# Interface mutations in a minibinder against a DUF1257 protein

The target was a DUF1257 domain-containing protein from Pseudanabaenaceae. Its site comprised a helix (N86 to V101), the following loop and strand (R103 to Q116), and the loop residues K10 and I11.

Target sequence: MSHFSTLRTKITDAEVLKSSLRDLGITVNTEADVRGYNSQRIRADIVATLEGDYDLGWSRNADGSFDLIADLWGVAKKHNQTELINSINQKYAVNKALTEVKRPGLSNANVKLVLQ

Starting 67-residue binder: MKLKLEIKMTKGILKLDVTKEELKITLKRIEKIIGINKEDSEESRDLFEEYTKKMIKSIKEFLKKNQ

Predicted structure:
Amino acid sequence: MSHFSTLRTKITDAEVLKSSLRDLGITVNTEADVRGYNSQRIRADIVATLEGDYDLGWSRNADGSFDLIADLWGVAKKHNQTELINSINQKYAVNKALTEVKRPGLSNANVKLVLQ
Amino acid sequence: MKLKLEIKMTKGILKLDVTKEELKITLKRIEKIIGINKEDSEESRDLFEEYTKKMIKSIKEFLKKNQ
Repeated sequence: MSHFSTLRTKITDAEVLKSSLRDLGITVNTEADVRGYNSQRIRADIVATLEGDYDLGWSRNADGSFDLIADLWGVAKKHNQTELINSINQKYAVNKALTEVKRPGLSNANVKLVLQ
Repeated sequence: MKLKLEIKMTKGILKLDVTKEELKITLKRIEKIIGINKEDSEESRDLFEEYTKKMIKSIKEFLKKNQ
């Protein structure tokens, strides 16, 4: 038994998720281990490699959605994990919306995110 | 013919400069992201879904105001 929590998400777009992590300055690895408590590791499809000894991971379910996999208490040792997860989810939501708007059929639409 | 809509997010402002027709298509595409066909009456604890629903609500309110 590990200290890993698994949280269901409605994220389905691997490429947008990876882009969103990179936009936040987070190192992304695919098909890699998520670091957890006591040097435990679990494989995930997408891994956000964080400063410290703990990572965030996402693994796709059979229905196409991703689960978030992490030792969230471990992540909290070096990060505001709530703020970090919120930032990732907001960035994904915006980037996914931008991607959908830029699909063929809306090429003249002007949609952008302006950071503050 | 272009409409300007701003949606405030925690870390910035999403700006749309689109025709009304483009905005309607945008709304439909964003709704598909979270499967609006499924029951909408429930608040979700999925933060991505919450942010997406906020965008949807803002767009719907804007379209209603600009009929």

The binder paired its second strand with the target strand and laid two helices against the rest of the site. All structures and binding outcomes were computed predictions, not measurements. Each mutant was built from, and compared with, the best design so far, termed the reference.

## D46->G

Binder loop residue D46 lay against target T9 and K10 and hydrogen-bonded to the K10 backbone. With D46->G in place, the binder was predicted to bind worse. The complex could not be modelled reliably, but losing the side chain may have released an anchor in this version of the loop.

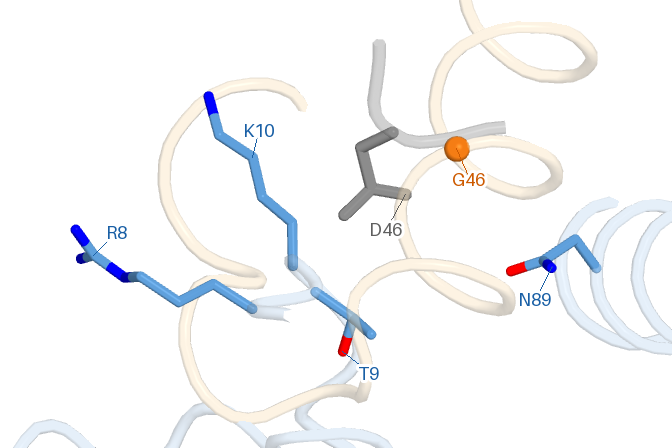
D46->G overlaid on the reference pose near target T9 and K10, with the old side chain gray, the new residue orange and target residues blue. Each close-up shows one of several predicted models, with close polar atoms joined by dashes; the discussion ignores those that don't recur across predictions.

## E22->V and F48->E

Binder E22 touched target L106 and A109, while F48 sat among target K10, I11, N89, Y92 and A93. Relative to the reference, the pair weakened the predicted association. No dependable structure emerged. Placing a carboxylate in a largely nonpolar pocket was a likely cost, although neither mutation was isolated.

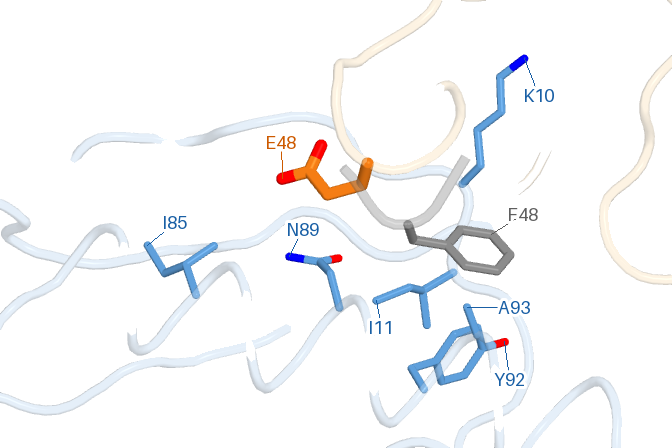
F48->E overlaid on the reference pose among target K10, I11, Y92 and A93.

## K11->T and M55->F

Binder K11 formed a salt bridge with target E83 and a backbone hydrogen bond to Q90; binder M55 rested on target A93 and A97. Once both mutations were made, the modelled interaction was undermined. The geometry was uncertain, leaving a lost charge pair or crowding by the rigid ring as possible causes.

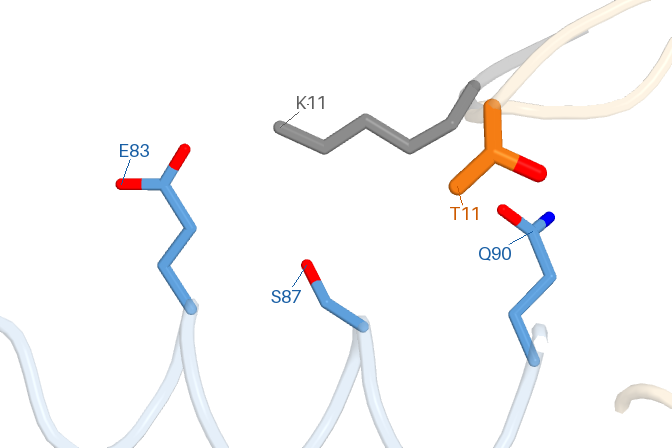
K11->T overlaid on the reference pose near target E83, S87 and Q90.

## L47->S

Binder loop residue L47 leaned against target N86 and N89. The L47->S mutant was predicted to bind more tightly and became the reference. Serine hydrogen-bonded to both asparagines, suggesting that a small polar residue suited these amides better than a hydrocarbon did.

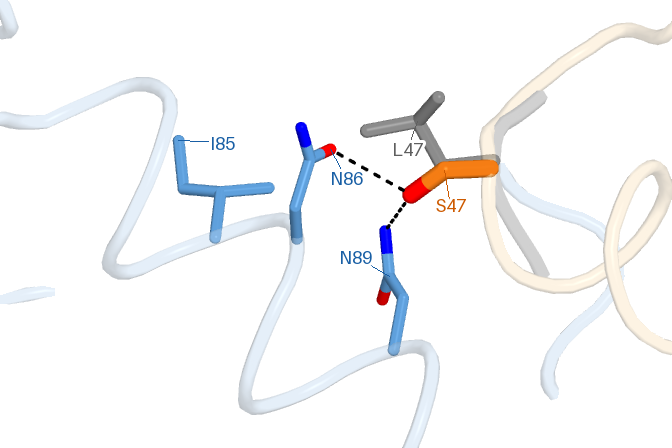
L47->S beside target I85, N86 and N89.

## K15->H and T52->L

Binder K15 paired with the backbone of target K112 and touched V114, whereas binder T52 only grazed target A93. With both replaced, the binder was expected to bind worse. Its placement was unresolved, and the earlier contacts offered no clear explanation.

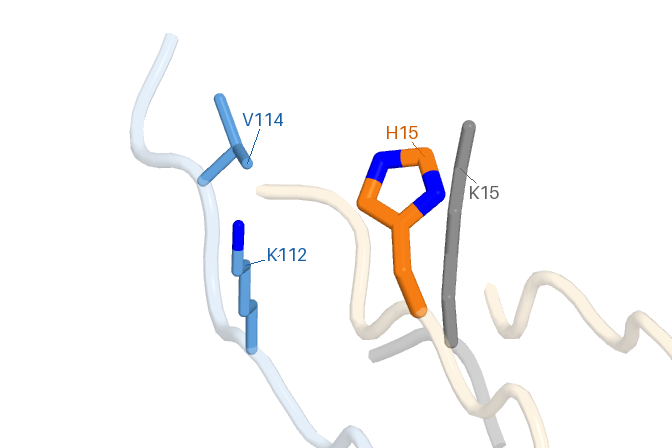
K15->H beside target K112 and V114.

## S47->G

Binder S47 hydrogen-bonded to target N86 and N89. Relative to the reference, S47->G weakened the computed association. No reliable pose was obtained, but glycine lacks the hydroxyl that probably secured the loop in this reference.

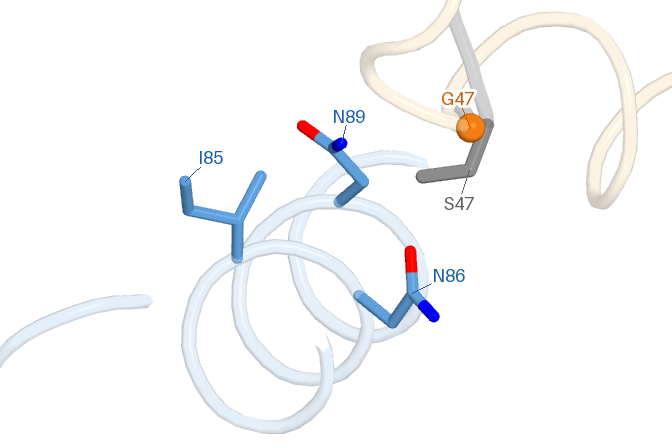
S47->G beside target I85, N86 and N89.

## T26->I and E49->M

Binder T26, in the first helix, touched target V101, and E49, in the second, formed a salt bridge with target K10. Once both mutations were made, the predicted interaction was strengthened, and both were carried forward. I26 reached target L106 as well as V101, while M49 still lay along target K10 without the charge pair. Broader nonpolar contact may have outweighed that loss, though the contributions were not separated.

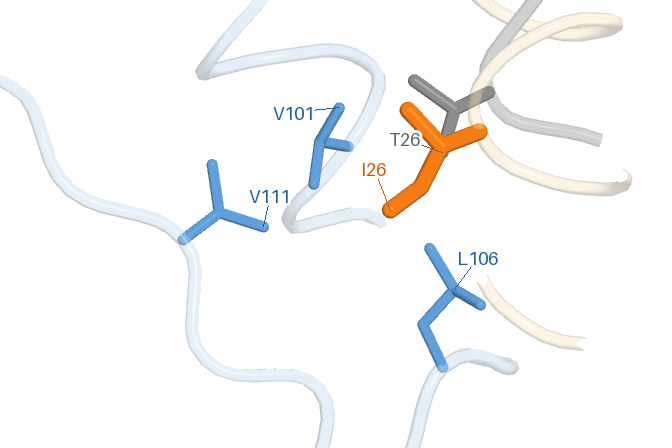
T26->I beside target V101, L106 and V111.

## L16->F and D46->G

Binder L16, on the pairing strand, contacted target V111, and D46 by now only brushed target N89. The double mutant was predicted to bind far more tightly and became the reference. F16 stayed on target V111 and the G46 backbone hydrogen-bonded to target N89, while binder R29 lost a bond to the target V101 backbone.

The larger ring may have filled the interface better, and glycine may have let the loop turn toward the target helix. D46->G alone had been unfavorable when the aspartate still held target K10, so either its effect depended on context or F16 outweighed its cost.

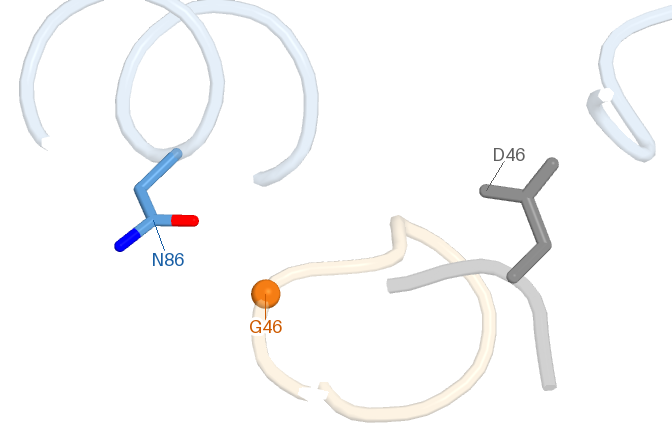
D46->G near target N86, with the previous binder overlaid on the new pose.

## F48->H

Binder F48 occupied the pocket formed by target K10, I11, N89, Y92 and A93. With F48->H in place, predicted binding was worse. Histidine kept these neighbors and added a hydrogen bond to the target K10 backbone, which suggested that hydrophobic burial mattered more here than an extra polar bond.

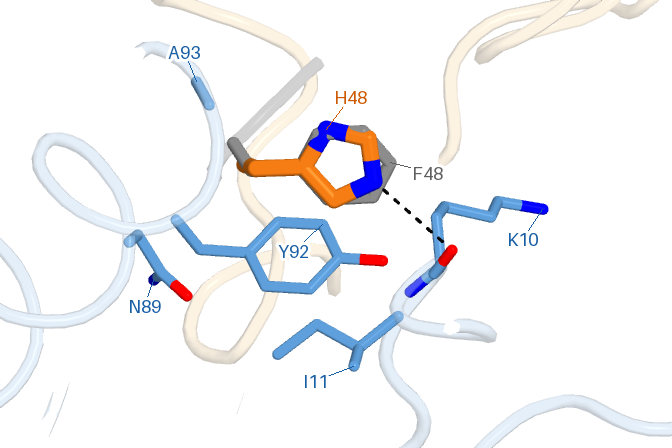
F48->H among target K10, I11, N89, Y92 and A93.

## F48->K and M49->E

Binder F48 filled the same pocket, and M49 lay on target K10. Relative to the reference, these mutations greatly weakened the modelled association. The new contacts could not be assigned. Burying a lysine was probably costly, consistent with the other polar replacements of F48, although the return to glutamate may have contributed.

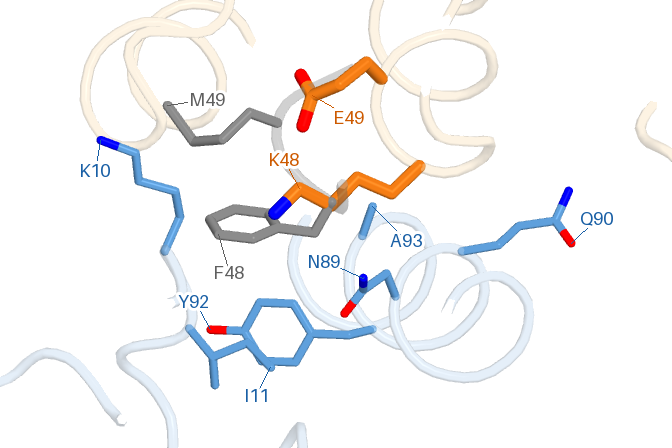
F48->K and M49->E near target K10, I11, N89 and Y92.

## Y51->Q

Binder Y51, in the second helix, lay across target N89 and Q90. Once Y51->Q was made, the predicted interaction was severely undermined. Glutamine reached only Q90. Among other shifts, binder K11 lost its bond to target Q90 and binder L14 left target V111, although binder R29 and I33 gained contacts. The broad tyrosine side chain may have steadied the surrounding interface.

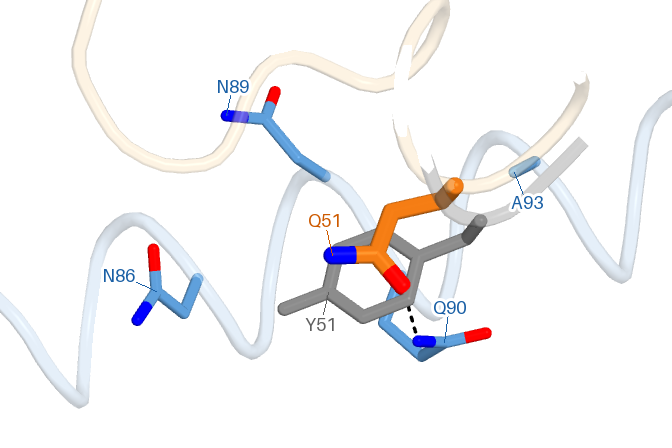
Y51->Q beside target N86, N89, Q90 and A93.

## M9->N

Binder M9, in the first strand, rested on target Q90. The M9->N mutant was predicted to bind far more loosely. Asparagine made no persistent target contact, binder K11 exchanged its bond to target Q90 for packing, and binder L14 shifted from target V111 to V94. The shorter, polar side chain probably could not fill the space against the target helix.

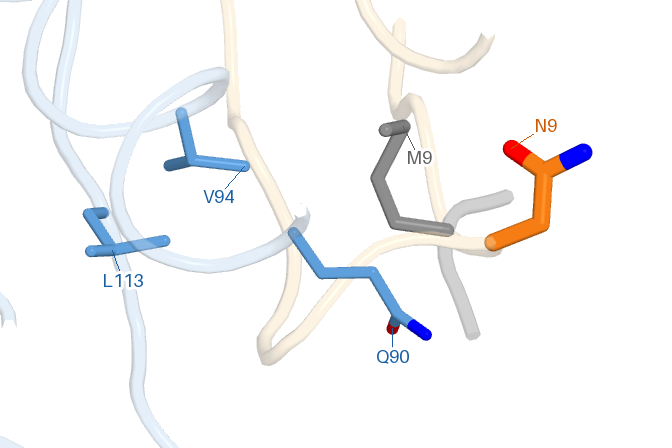
M9->N near target Q90, V94 and L113.

## Y51->F and I56->L

Binder Y51 covered target N89 and Q90, whereas I56 had no lasting contact with the target. With both mutations in place, the binder was expected to bind far worse. No trustworthy complex was obtained. The tyrosine hydroxyl may have mattered near these amides, or leucine may have disturbed the binder's own packing.

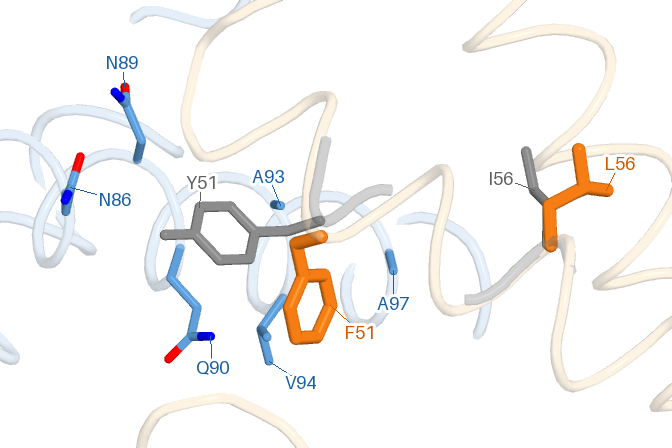
Y51->F and I56->L overlaid on the reference pose near target N89, Q90, A93 and A97.

## K15->R and D17->N

Binder K15 and D17 paired with the backbones of target K112 and N110, and touched V114 and N110, respectively. Relative to the reference, the mutations left the predicted association about the same, and they were not retained. Both backbone bonds survived, although packing on target N110 and some contacts elsewhere were lost. Main-chain pairing plausibly tolerated these similar side chains.

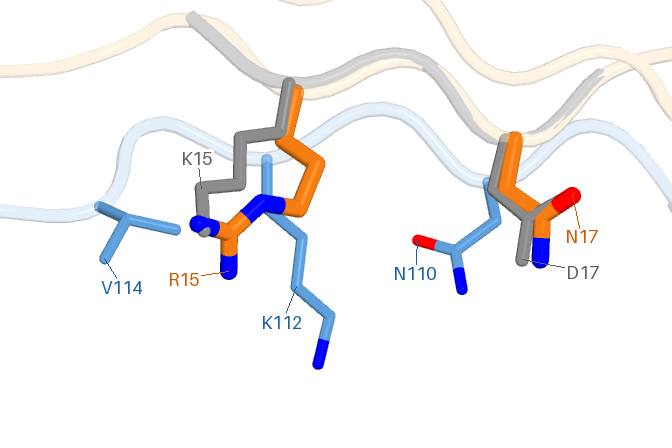
K15->R and D17->N beside target N110, K112 and V114.

## V18->F and Y51->S

Binder V18 touched target A109, and Y51 spanned target N89 and Q90. Once both were mutated, the computed interaction was severely undermined. The binding geometry remained unclear. Serine probably forfeited the tyrosine's packing, and phenylalanine may also have crowded the target loop.

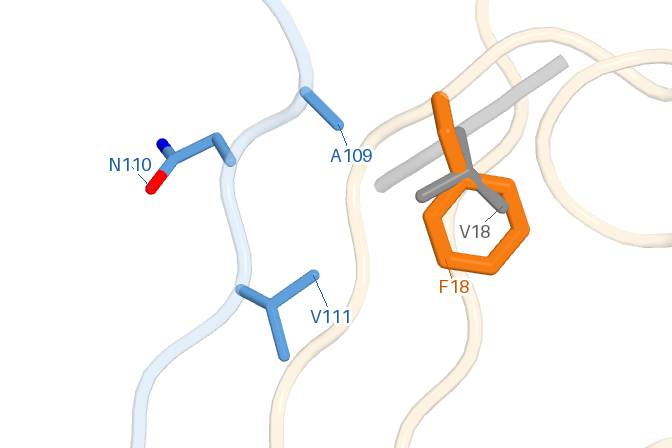
V18->F beside target A109, N110 and V111.

## E22->W and G46->S

Binder E22 lay against target L106 and A109, and the G46 backbone bonded to target N89. This mutant was predicted to bind far more loosely. It could not be positioned with confidence; tryptophan may have been too bulky, or serine may have disfavored a loop shape open to glycine.

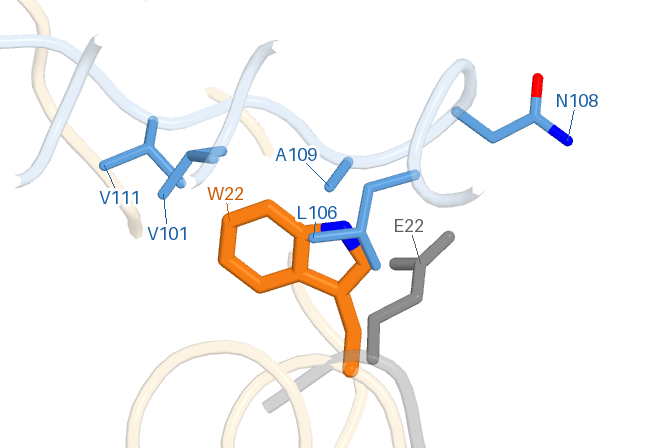
E22->W overlaid on the reference pose near target V101, L106 and A109.

## S47->G in the G46 background

In this reference, binder S47 made only marginal contact with target N89. With S47->G in place, predicted binding was about the same, and the reference was kept. Glycine likewise skimmed N89, and binder G46 lost its bond to that residue. Serine no longer made its earlier hydrogen bonds, which probably explained why its removal was now tolerated.

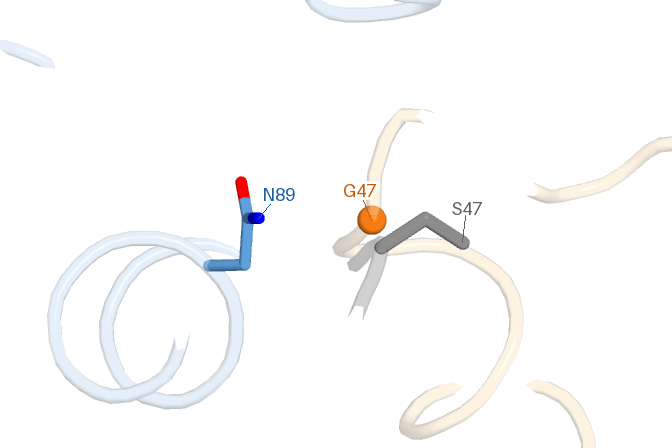
S47->G beside target N89.

## The design combining L16->F, T26->I, D46->G, L47->S and E49->M

The best design overall carried these five mutations. It was predicted to bind far better than the starting binder, and its interface was modelled with confidence.

Final sequence: MKLKLEIKMTKGILKFDVTKEELKIILKRIEKIIGINKEDSEESRGSFMEYTKKMIKSIKEFLKKNQ

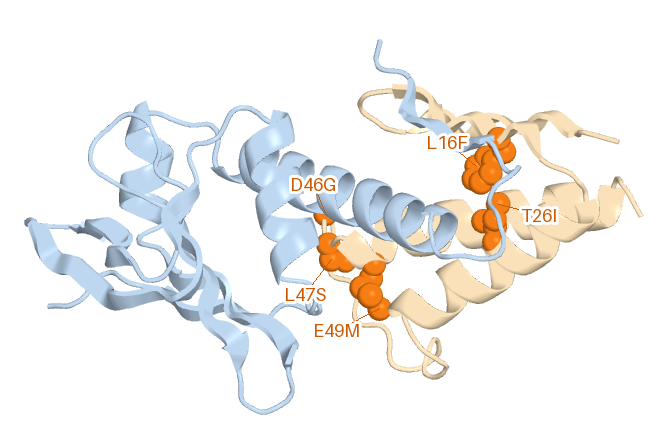
The final complex, with the target pale blue, the binder pale orange and the side chains that differ from the start as orange spheres.

## What the predictions favored

Along the target strand, the favored design paired its backbone at I13, K15 and D17, with conservative changes tolerated at the latter two. Nonpolar binder residues L14, F16, V18, I25 and I26 covered target V101, L106, A109, V111 and L113, while binder R29 hydrogen-bonded to the backbone where the target helix ended. F16 and I26 each arrived with a second mutation, so their individual value remained an inference.

Along the target helix, the predictions favored a hydrophobic ring at binder position 48, tyrosine at 51 and a long nonpolar side chain at 9. Small residues at binder positions 46 and 47 suited the surface around target N89, although their value appeared to depend on the surrounding sequence.

The predictions argued against polar or charged replacements for binder F48 and against smaller polar residues in place of M9 or Y51. Large aromatic residues at binder positions 18, 22 and 55 also warranted caution, though they appeared only in double mutants.